Scientist: The binder covers one face of SepF, an archaeal cell division protein. That face combines an exposed strand edge, a greasy patch on the neighbouring strands, and loops that carry both charged and polar groups. The two sequences come first, then the contacts.
Target, SepF: MDLDLSDYEEVVENEPAEMYIRIAELNNLNDIPDLKKEIYNGNMLLVDISLIKQDKFNLDRAIKELKQVVEDTHGDIAGIGEDQIILAPMGVRINRSKIIGAKK
Binder, starting design: MSEEEEYFREIYEEAMEESEGNEELQKELEELYREFMELFEEEEDEERREALIILASAAFSGLRDLAAKGVSPSSFSVKIEDIKKKN

This is the structural model for those sequences.
Amino acid sequence: MDLDLSDYEEVVENEPAEMYIRIAELNNLNDIPDLKKEIYNGNMLLVDISLIKQDKFNLDRAIKELKQVVEDTHGDIAGIGEDQIILAPMGVRINRSKIIGAKK
Amino acid sequence: MSEEEEYFREIYEEAMEESEGNEELQKELEELYREFMELFEEEEDEERREALIILASAAFSGLRDLAAKGVSPSSFSVKIEDIKKKN
Repeated sequence: MDLDLSDYEEVVENEPAEMYIRIAELNNLNDIPDLKKEIYNGNMLLVDISLIKQDKFNLDRAIKELKQVVEDTHGDIAGIGEDQIILAPMGVRINRSKIIGAKK
Repeated sequence: MSEEEEYFREIYEEAMEESEGNEELQKELEELYREFMELFEEEEDEERREALIILASAAFSGLRDLAAKGVSPSSFSVKIEDIKKKN
């Protein structure tokens, strides 16, 4: 009797969905597949791009790839300052009103 | 207390106020804030400190949105992992 929708919903509650927040460095294009996988898996990323910025061509390629995965997943992406990028998965919005975004 | 730390606390307090009446959500927010604050206190770079605050703000909002949709906060977990140090 109690194994209908109520039991099904309780089983779902007993299997918590985990969202990881990954803090990572982007050193070269070989790092990109792993970063994209995190977003596809529903995780958030804080990515330091300072090391790859020395190679502007590869940086531009990497940013294009990251923007594509965000578009594909309906997530979000924002730059903080010069060296930090936040990526968010589907259902998570980056609150840009909290960013100190205008030059001071 | 630095201006950045005050700002982070304001963001956290706003999230706690918005979750009033939902003790389960408040417990998750408090734990998440504590984890972010540990990273924030160790971080000396202003740009990364701001990034941590914005990342935390997004995570707080995500939890609140799930609770508003009726998803129990205890069925949803957010964990912070530094990939460089875990691997």

Colleague: Everything here, poses and verdicts alike, comes from computed structure prediction; nothing has been measured at the bench. In the starting model, the binder's strand 1, residues 76 to 82, pairs backbone to backbone with the target strand from Ala17 to Ile23. Helix 3 lays Ala51, Leu52, Ile54 and Leu55 over the target's Ile21, Met44, Leu46, Ile80 and Ile86. At the rim, binder Glu47 and Glu50 reach target loop backbone, and binder Tyr7 and Glu14 meet target Lys98.

Scientist: The first mutant has three substitutions: alanine 51 to valine and leucine 55 to aspartate on helix 3, and isoleucine 80 to leucine on strand 1. How does it do against the reference, the starting design?

Colleague: It is predicted to be strongly deleterious, so the reference stays. In the reference, Leu55 sits among target Ile21, Met44, Leu46 and Ile86, Ala51 touches Leu46, Ile80 and Gln84, and Ile80 rests on target Ile21. The mutant has no reliable pose, so its contacts can't be read. A likely reason is the charge that aspartate brings to a greasy pocket, though the three changes aren't separated.

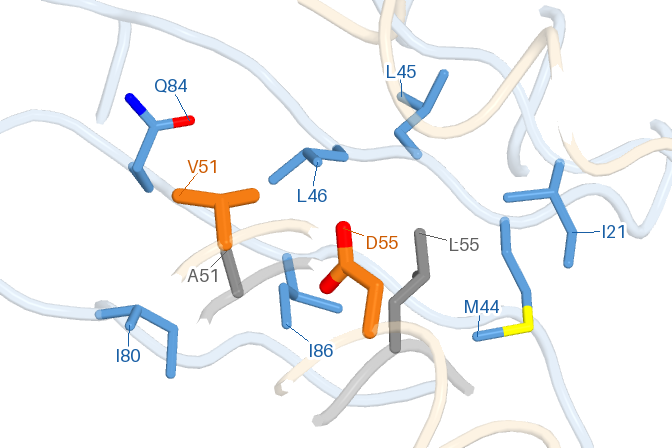
Leucine 55 to aspartate and alanine 51 to valine, with the old side chains gray, the new ones orange and target residues including Ile21, Met44, Leu46 and Ile86 blue; the mutant is laid onto the earlier pose. Here and below, any dashes link polar atoms that lie close in one sampled model; the text goes by what most predictions agree on, which may be fewer bonds.

Scientist: A milder change at the same place: leucine 55 to valine, with alanine 59 to valine one helical turn further on. Does the smaller greasy side chain serve?

Colleague: The calculation disfavors this mutant, and the reference is kept. Val55 still touches target Ile21, Met44 and Ile86 but loses Leu46, perhaps because it is shorter. Residue 59 stays at the fringe of Ile21 and Met44 either way. Away from both sites, Tyr7 and Ile11 let go of target Lys98, so the blame can't be pinned on one substitution.

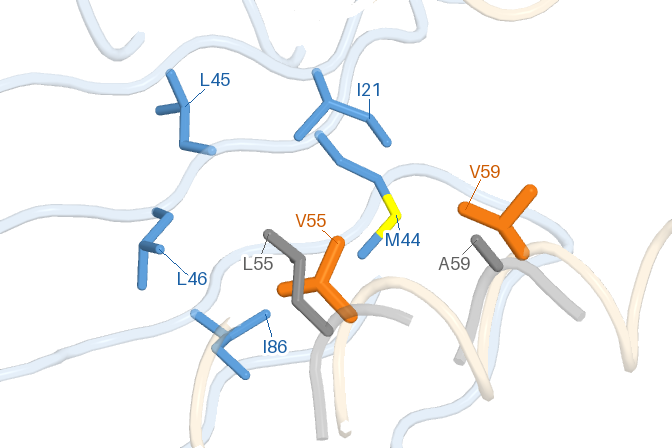
Leucine 55 to valine and alanine 59 to valine, beside target Ile21, Met44, Leu46 and Ile86.

Scientist: Next come glutamate 47 to glutamine, leucine 55 to glycine, and glutamate 81 to serine on strand 1. What is the verdict?

Colleague: This mutant scores far below the reference, which remains in place. Gln47 keeps its hydrogen bonds to the backbone of target Glu82 and Asp83. Gly55 hardly meets the greasy patch, and Ser81 replaces a salt bridge to target Arg22 with a hydrogen bond. The likeliest cost is the missing side chain at 55, but the lost charge at 81 may matter too.

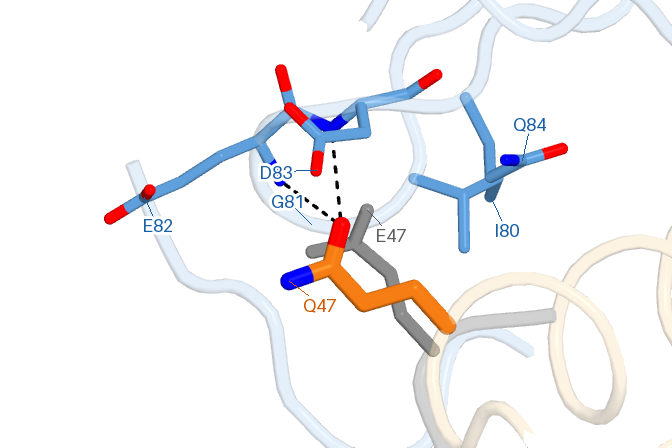
Glutamate 47 to glutamine, near target Ile80, Gly81, Glu82, Asp83 and Gln84.

Scientist: Now isoleucine 11 to asparagine on helix 1, with alanine 51 to leucine and leucine 52 to methionine on helix 3. Can the helix take more bulk at 51?

Colleague: The predicted effect is strongly negative, and nothing carries forward. In the reference, Ile11 lies on target Lys98, Leu52 on Leu46, and the small Ala51 on Leu46, Ile80 and Gln84. The mutant's pose is too uncertain to compare. Leucine may be too large for the space beside Ala51, but that is only an inference from size.

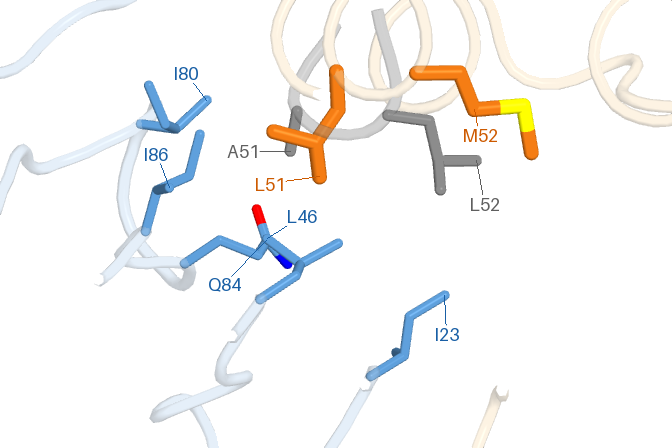
Alanine 51 to leucine and leucine 52 to methionine, around target Leu46, Ile80 and Gln84.

Scientist: What about three leucines: alanine 59 to leucine on helix 3, and phenylalanine 76 to leucine and glutamate 81 to leucine on strand 1?

Colleague: It is predicted to be badly damaging, and the reference holds. Leu59 does gain contact with target Met19 and Met44. Leu76, however, swaps Met19 for Val11, and Leu81 touches Tyr20 while losing both the salt bridge to Arg22 and the backbone pairing with Ile21 and Ile23. An uncharged side chain cannot replace glutamate opposite arginine, which may be part of the cost.

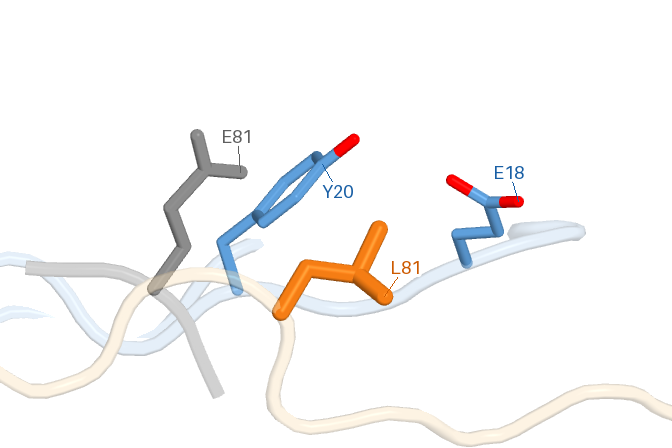
Glutamate 81 to leucine, beside target Glu18 and Tyr20, with the old binder laid onto the new pose.

Scientist: The next set falls on the strand and the tail after it: valine 78 to isoleucine, aspartate 82 to arginine, and lysine 85 to arginine. Any effect?

Colleague: This one is predicted to be beneficial and becomes the new reference, with all three substitutions carried forward. Ile78 rests on target Ile21, where Val78 touched Met19 as well. Arg82 stays against Ile23, and Arg85 now reaches Asn27, where Lys85 had no steady partner. Greater reach at 85 may help, but the three effects aren't separated.

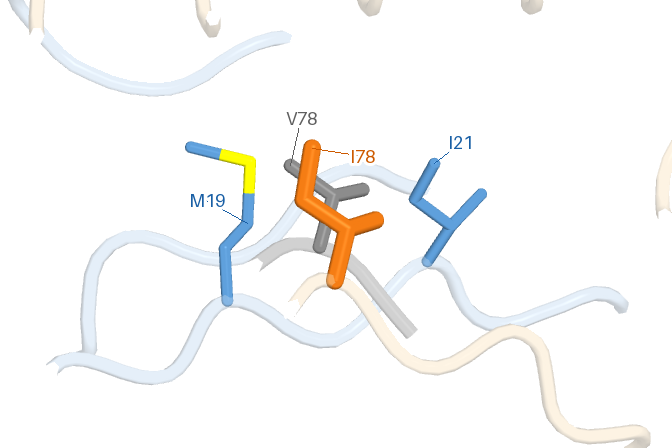
Valine 78 to isoleucine, facing target Met19 and Ile21.

Scientist: On that new reference, glutamate 50 to serine and alanine 51 to valine, side by side on helix 3. Is this pair tolerated?

Colleague: No, it scores far below the reference, which doesn't change. Glu50 normally bonds to the backbone of target Ile100 and lies against Ile80 and Ile100, with Ala51 next to it. The mutant yields no dependable pose. Serine is shorter and uncharged, so it may not span the same distance, though Val51 could share the blame.

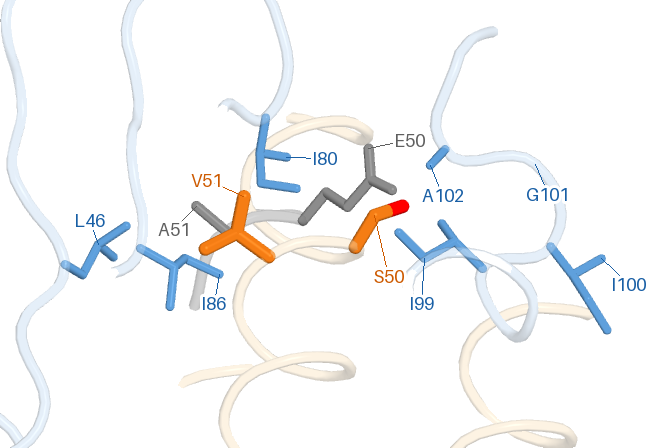
Glutamate 50 to serine and alanine 51 to valine, near target Leu46, Ile80, Ile99 and Ile100.

Scientist: Then glutamate 50 to arginine, isoleucine 54 to leucine, and glutamate 81 to leucine. Does a long, positive side chain work at 50?

Colleague: The calculation strongly disfavors this combination, so the reference stands. Arg50 loses the hydrogen bond to Ile100 and only grazes Ile80 and Ile100. Leu54 keeps good greasy contact, trading target Lys98 for Ile94. Leu81 again gives up the salt bridge to Arg22, along with one partner in the backbone pairing. Reversed charge at 50 and lost charge at 81 are both plausible causes.

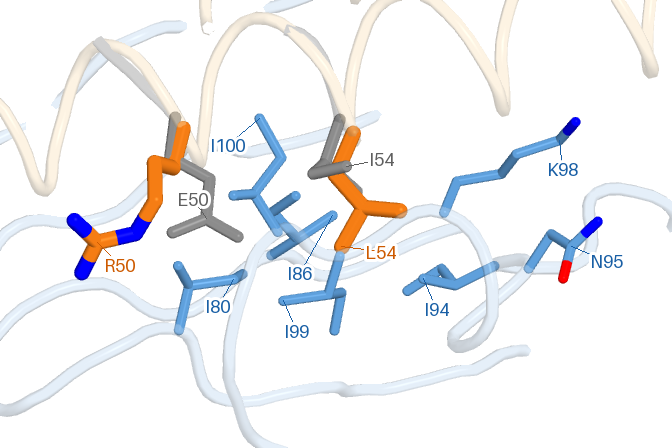
Isoleucine 54 to leucine and glutamate 50 to arginine, among target Ile80, Ile86, Lys98, Ile99 and Ile100.

Scientist: Next, glutamate 14 to tryptophan on helix 1, serine 72 to arginine in the loop before the strand, and isoleucine 78 to alanine. How does that land?

Colleague: It is predicted to be deleterious, and all three are dropped. Trp14 finds no steady partner where Glu14 had a salt bridge with target Lys98, and Arg72 touches nothing, as Ser72 did. Ala78 shifts from Ile21 to Met19. Losing a negative charge opposite lysine probably hurts, and the smaller side chain at 78 may as well.

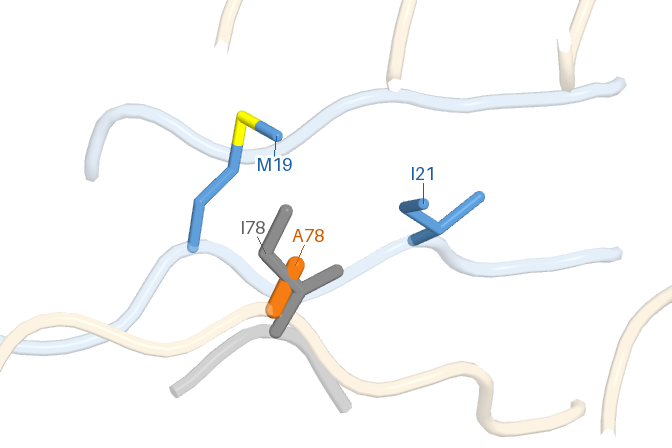
Isoleucine 78 to alanine, facing target Met19 and Ile21.

Scientist: Two larger side chains now: leucine 52 to tryptophan on helix 3 and serine 77 to methionine on strand 1. Do they add anything?

Colleague: They do add contacts, but the mutant scores below the reference, which is retained. Trp52 reaches target Ile23 as well as Leu46, and Met77 touches Pro16 while the backbone pairing with Ala17 and Met19 survives. Meanwhile Glu47 loses its packing on Ile80, Asp83 and Gln84. The bulk of tryptophan may disturb its neighbours, but the pair is not separated.

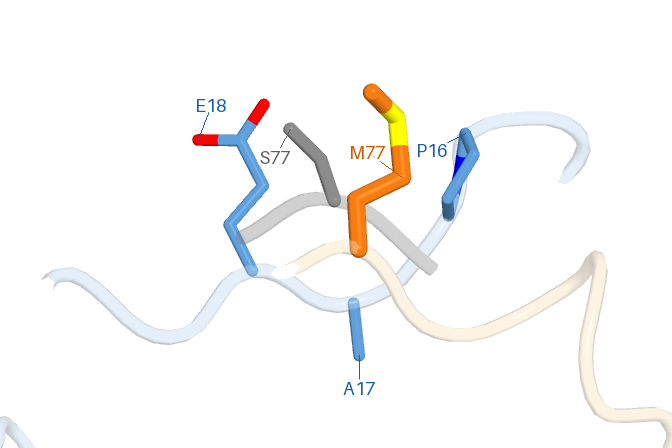
Serine 77 to methionine, near target Pro16, Ala17 and Glu18.

Scientist: What if glutamate 47 becomes phenylalanine, with glycine 62 to alanine near the end of helix 3 and serine 77 to valine?

Colleague: The predicted effect is neutral, and the reference is left as it was. Phe47 keeps only Gly81 from a wide set of loop contacts and loses the hydrogen bonds to Glu82 and Asp83. Ala62 just brushes Val92, and Val77 preserves the strand pairing. The contacts don't explain why so much loss at 47 costs so little.

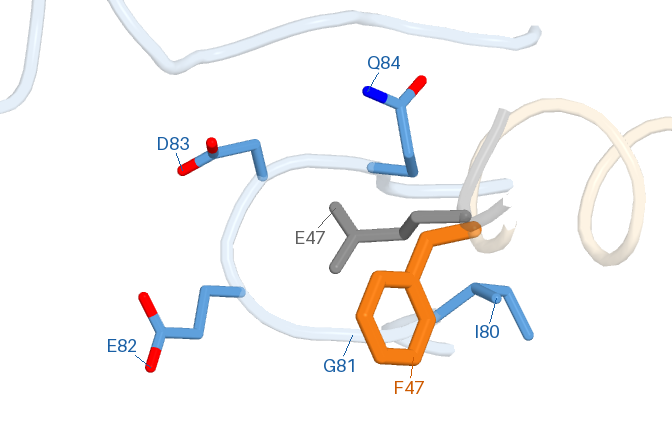
Glutamate 47 to phenylalanine, beside target Ile80, Gly81, Glu82, Asp83 and Gln84.

Scientist: Next, glutamate 4 to leucine near the start of helix 1, and phenylalanine 76 to valine at the start of the strand. Better or worse?

Colleague: This mutant is favored by the calculation and becomes the new reference, carrying both substitutions. Leu4 comes only to the edge of target Ile100, where Glu4 had no steady contact. Val76 loosens the hold that Phe76 had on Ala17 and Met19. Fewer contacts with a better prediction is a puzzle that the interface alone doesn't solve.

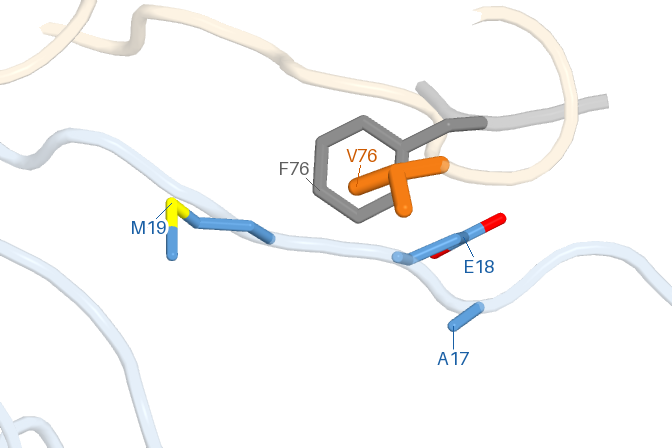
Phenylalanine 76 to valine, near target Ala17, Glu18 and Met19.

Scientist: From there, glutamate 46 to proline, glutamate 47 to aspartate, and serine 77 to asparagine. Is a shorter acid enough at 47?

Colleague: The predicted effect is negative, and the reference remains. Asp47 touches only Gly81 and loses the hydrogen bonds that Glu47 makes to the backbone of Glu82 and Asp83, which fits its shorter reach. Residue 46 has no steady target contact, but proline can disturb a helix. Asn77 keeps the strand pairing. Which change costs most is unresolved.

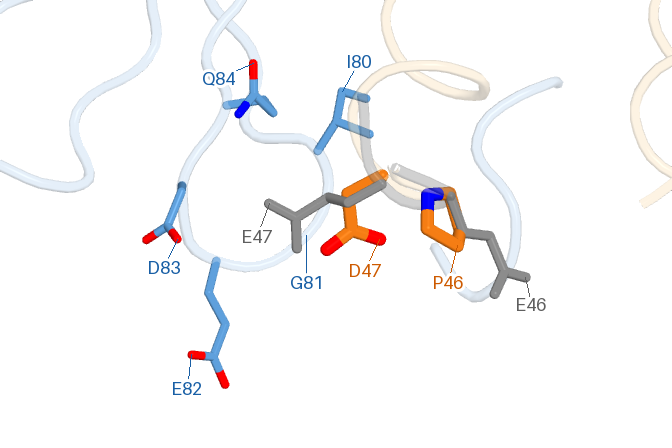
Glutamate 47 to aspartate and glutamate 46 to proline, near target Ile80, Gly81, Glu82, Asp83 and Gln84.

Scientist: Two glycines next: alanine 56 to glycine on helix 3 and lysine 84 to glycine in the tail. Neither residue touches the target, so does it matter?

Colleague: It is predicted to be severely damaging, so neither glycine is kept. The direct contacts at 56 and 84 are nil before and after. Nearby, though, Ser57 and Ser61 lose their hydrogen bonds to target Asn95. Glycine makes a helix more flexible, so Gly56 may loosen that stretch, although Gly84 isn't ruled out.

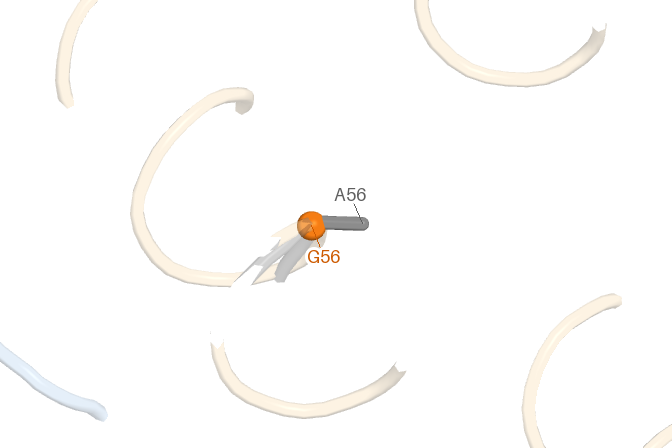
Alanine 56 to glycine, with no target residue close enough to be drawn.

Scientist: Now leucine 55 to tyrosine, lysine 79 to leucine, and arginine 82 to leucine. Could an aromatic ring fill the greasy patch?

Colleague: The mutant scores far below the reference, which is unchanged. Leu55 has its usual greasy neighbours, Lys79 lies on target Tyr20, and Arg82 rests on Ile23. No pose of the mutant is firm enough to show what replaces them. Tyrosine is larger and more polar than leucine, a plausible problem at 55, but the other two changes are also in play.

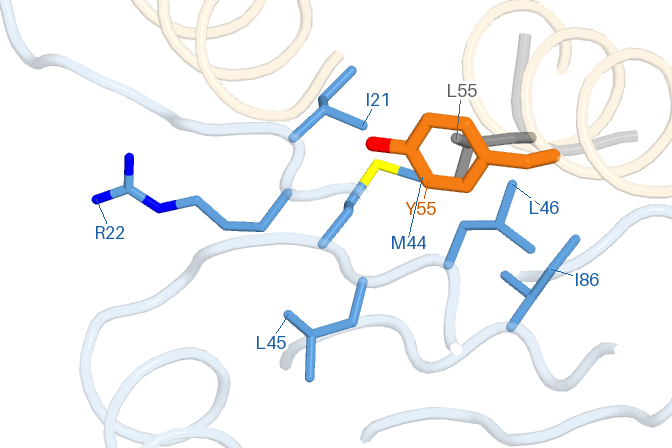
Leucine 55 to tyrosine, laid onto the earlier pose, near target Ile21, Met44, Leu46 and Ile86.

Scientist: Alanine 51 to tyrosine and glutamate 81 to proline come together next. What happens?

Colleague: The pair is predicted to be highly deleterious, and the reference persists. Ala51 sits close to Leu46, Ile80 and Gln84, while residue 81 pairs with the backbone of Ile21 and Ile23 and bridges to Arg22. The mutant's placement is unreliable. Tyrosine's size and proline's poor fit in a paired strand are both likely faults.

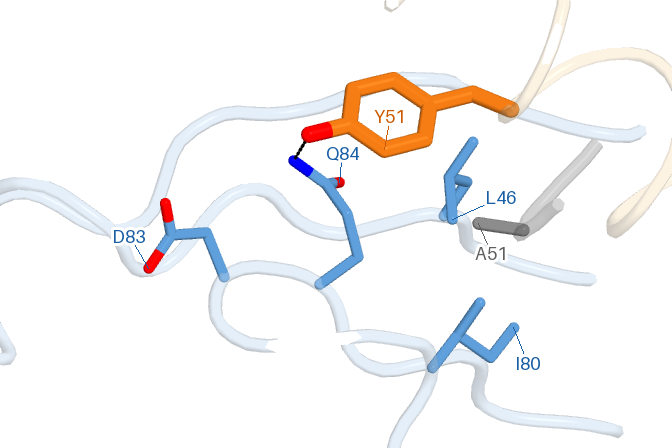
Alanine 51 to tyrosine, near target Leu46, Ile80, Asp83 and Gln84.

Scientist: Then arginine 48 to leucine on helix 3, with serine 77 to asparagine on the strand. Does losing the arginine cost anything?

Colleague: Apparently not: the pair is predicted to be neutral, and the reference is kept. Leu48 moves its contact from Gln84 to Leu46, trading a polar neighbour for a greasy one. Asn77 holds the backbone pairing with Ala17 and Met19 and adds a hydrogen bond to Glu18. Gains and losses may simply balance.

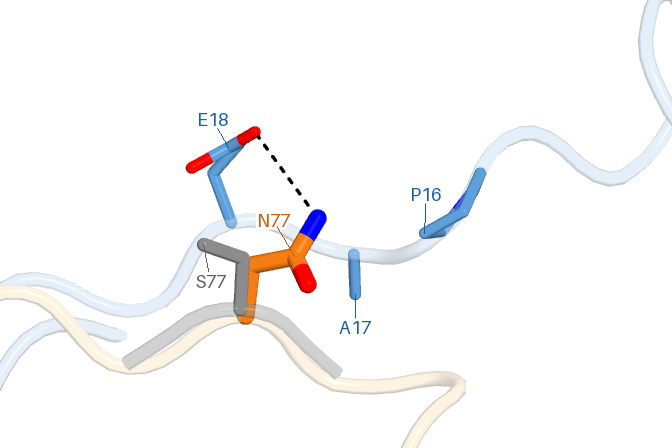
Serine 77 to asparagine, near target Pro16, Ala17 and Glu18.

Scientist: And leucine 55 to phenylalanine, serine 75 to leucine in the loop, and isoleucine 80 to methionine?

Colleague: This mutant is predicted to be strongly deleterious, and the reference stays. Phe55 keeps every contact of Leu55 and adds Leu45, and Met80 adds Ile23. Leu75, however, loses the backbone bond to Ala17, while Glu50 leaves Ile100 and Ser57 loses its backbone bond to Asn95. The extra bulk may push the helix out of register with its polar partners.

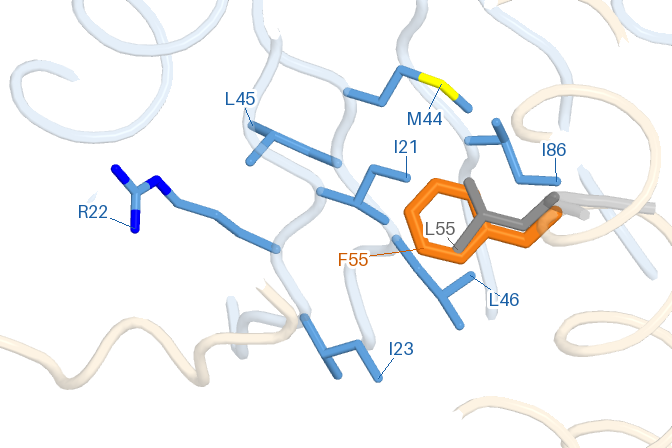
Leucine 55 to phenylalanine, among target Ile21, Met44, Leu45, Leu46 and Ile86.

Scientist: Which design is best overall, then?

Colleague: The current reference, with Leu4, Val76, Ile78, Arg82 and Arg85. It scores far above the starting design, and its modelled interface is confident. Arg85 now forms a salt bridge with target Glu25.
Best design: MSELEEYFREIYEEAMEESEGNEELQKELEELYREFMELFEEEEDEERREALIILASAAFSGLRDLAAKGVSPSSVSIKIERIKRKN

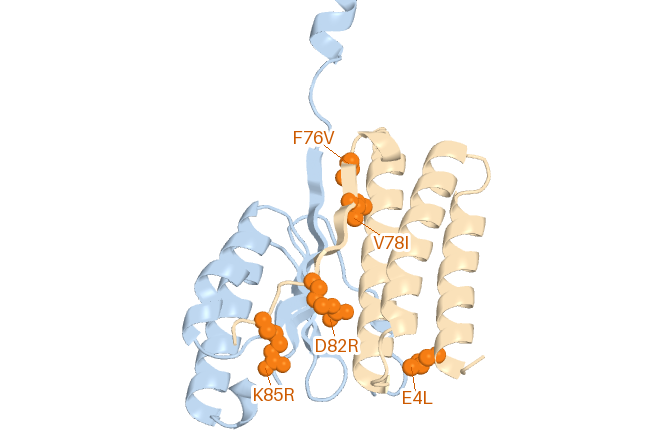
The whole final complex, with the target pale blue, the binder pale orange, and the side chains that differ from the start shown as orange spheres.

Scientist: So what does this target want from a binder?

Colleague: The predictions favor a greasy helix face beside a well-paired strand, with charges at the rim. At 55, leucine outdoes aspartate, valine, glycine, tyrosine and phenylalanine, always in combinations. At 51, small alanine is favored over valine, leucine and tyrosine, with the same caveat. Isoleucine suits 78 and 80.

On the strand, keep the backbone pairing and a glutamate at 81 to face Arg22; serine, leucine and proline all appear in poor mutants. Position 77 is forgiving, since valine and asparagine both occur in neutral ones. Arginine at 82 and 85 arrives in a favorable set.

At the rim, glutamate at 50 suits the Ile100 backbone better than serine or arginine does, and glutamate at 14 suits Lys98. Position 47 is less clear, because phenylalanine there is part of a neutral mutant. Avoid charge or excess bulk in the greasy patch, and glycine or proline within helix 3. Since most substitutions are tested in groups, these are leanings, not rules.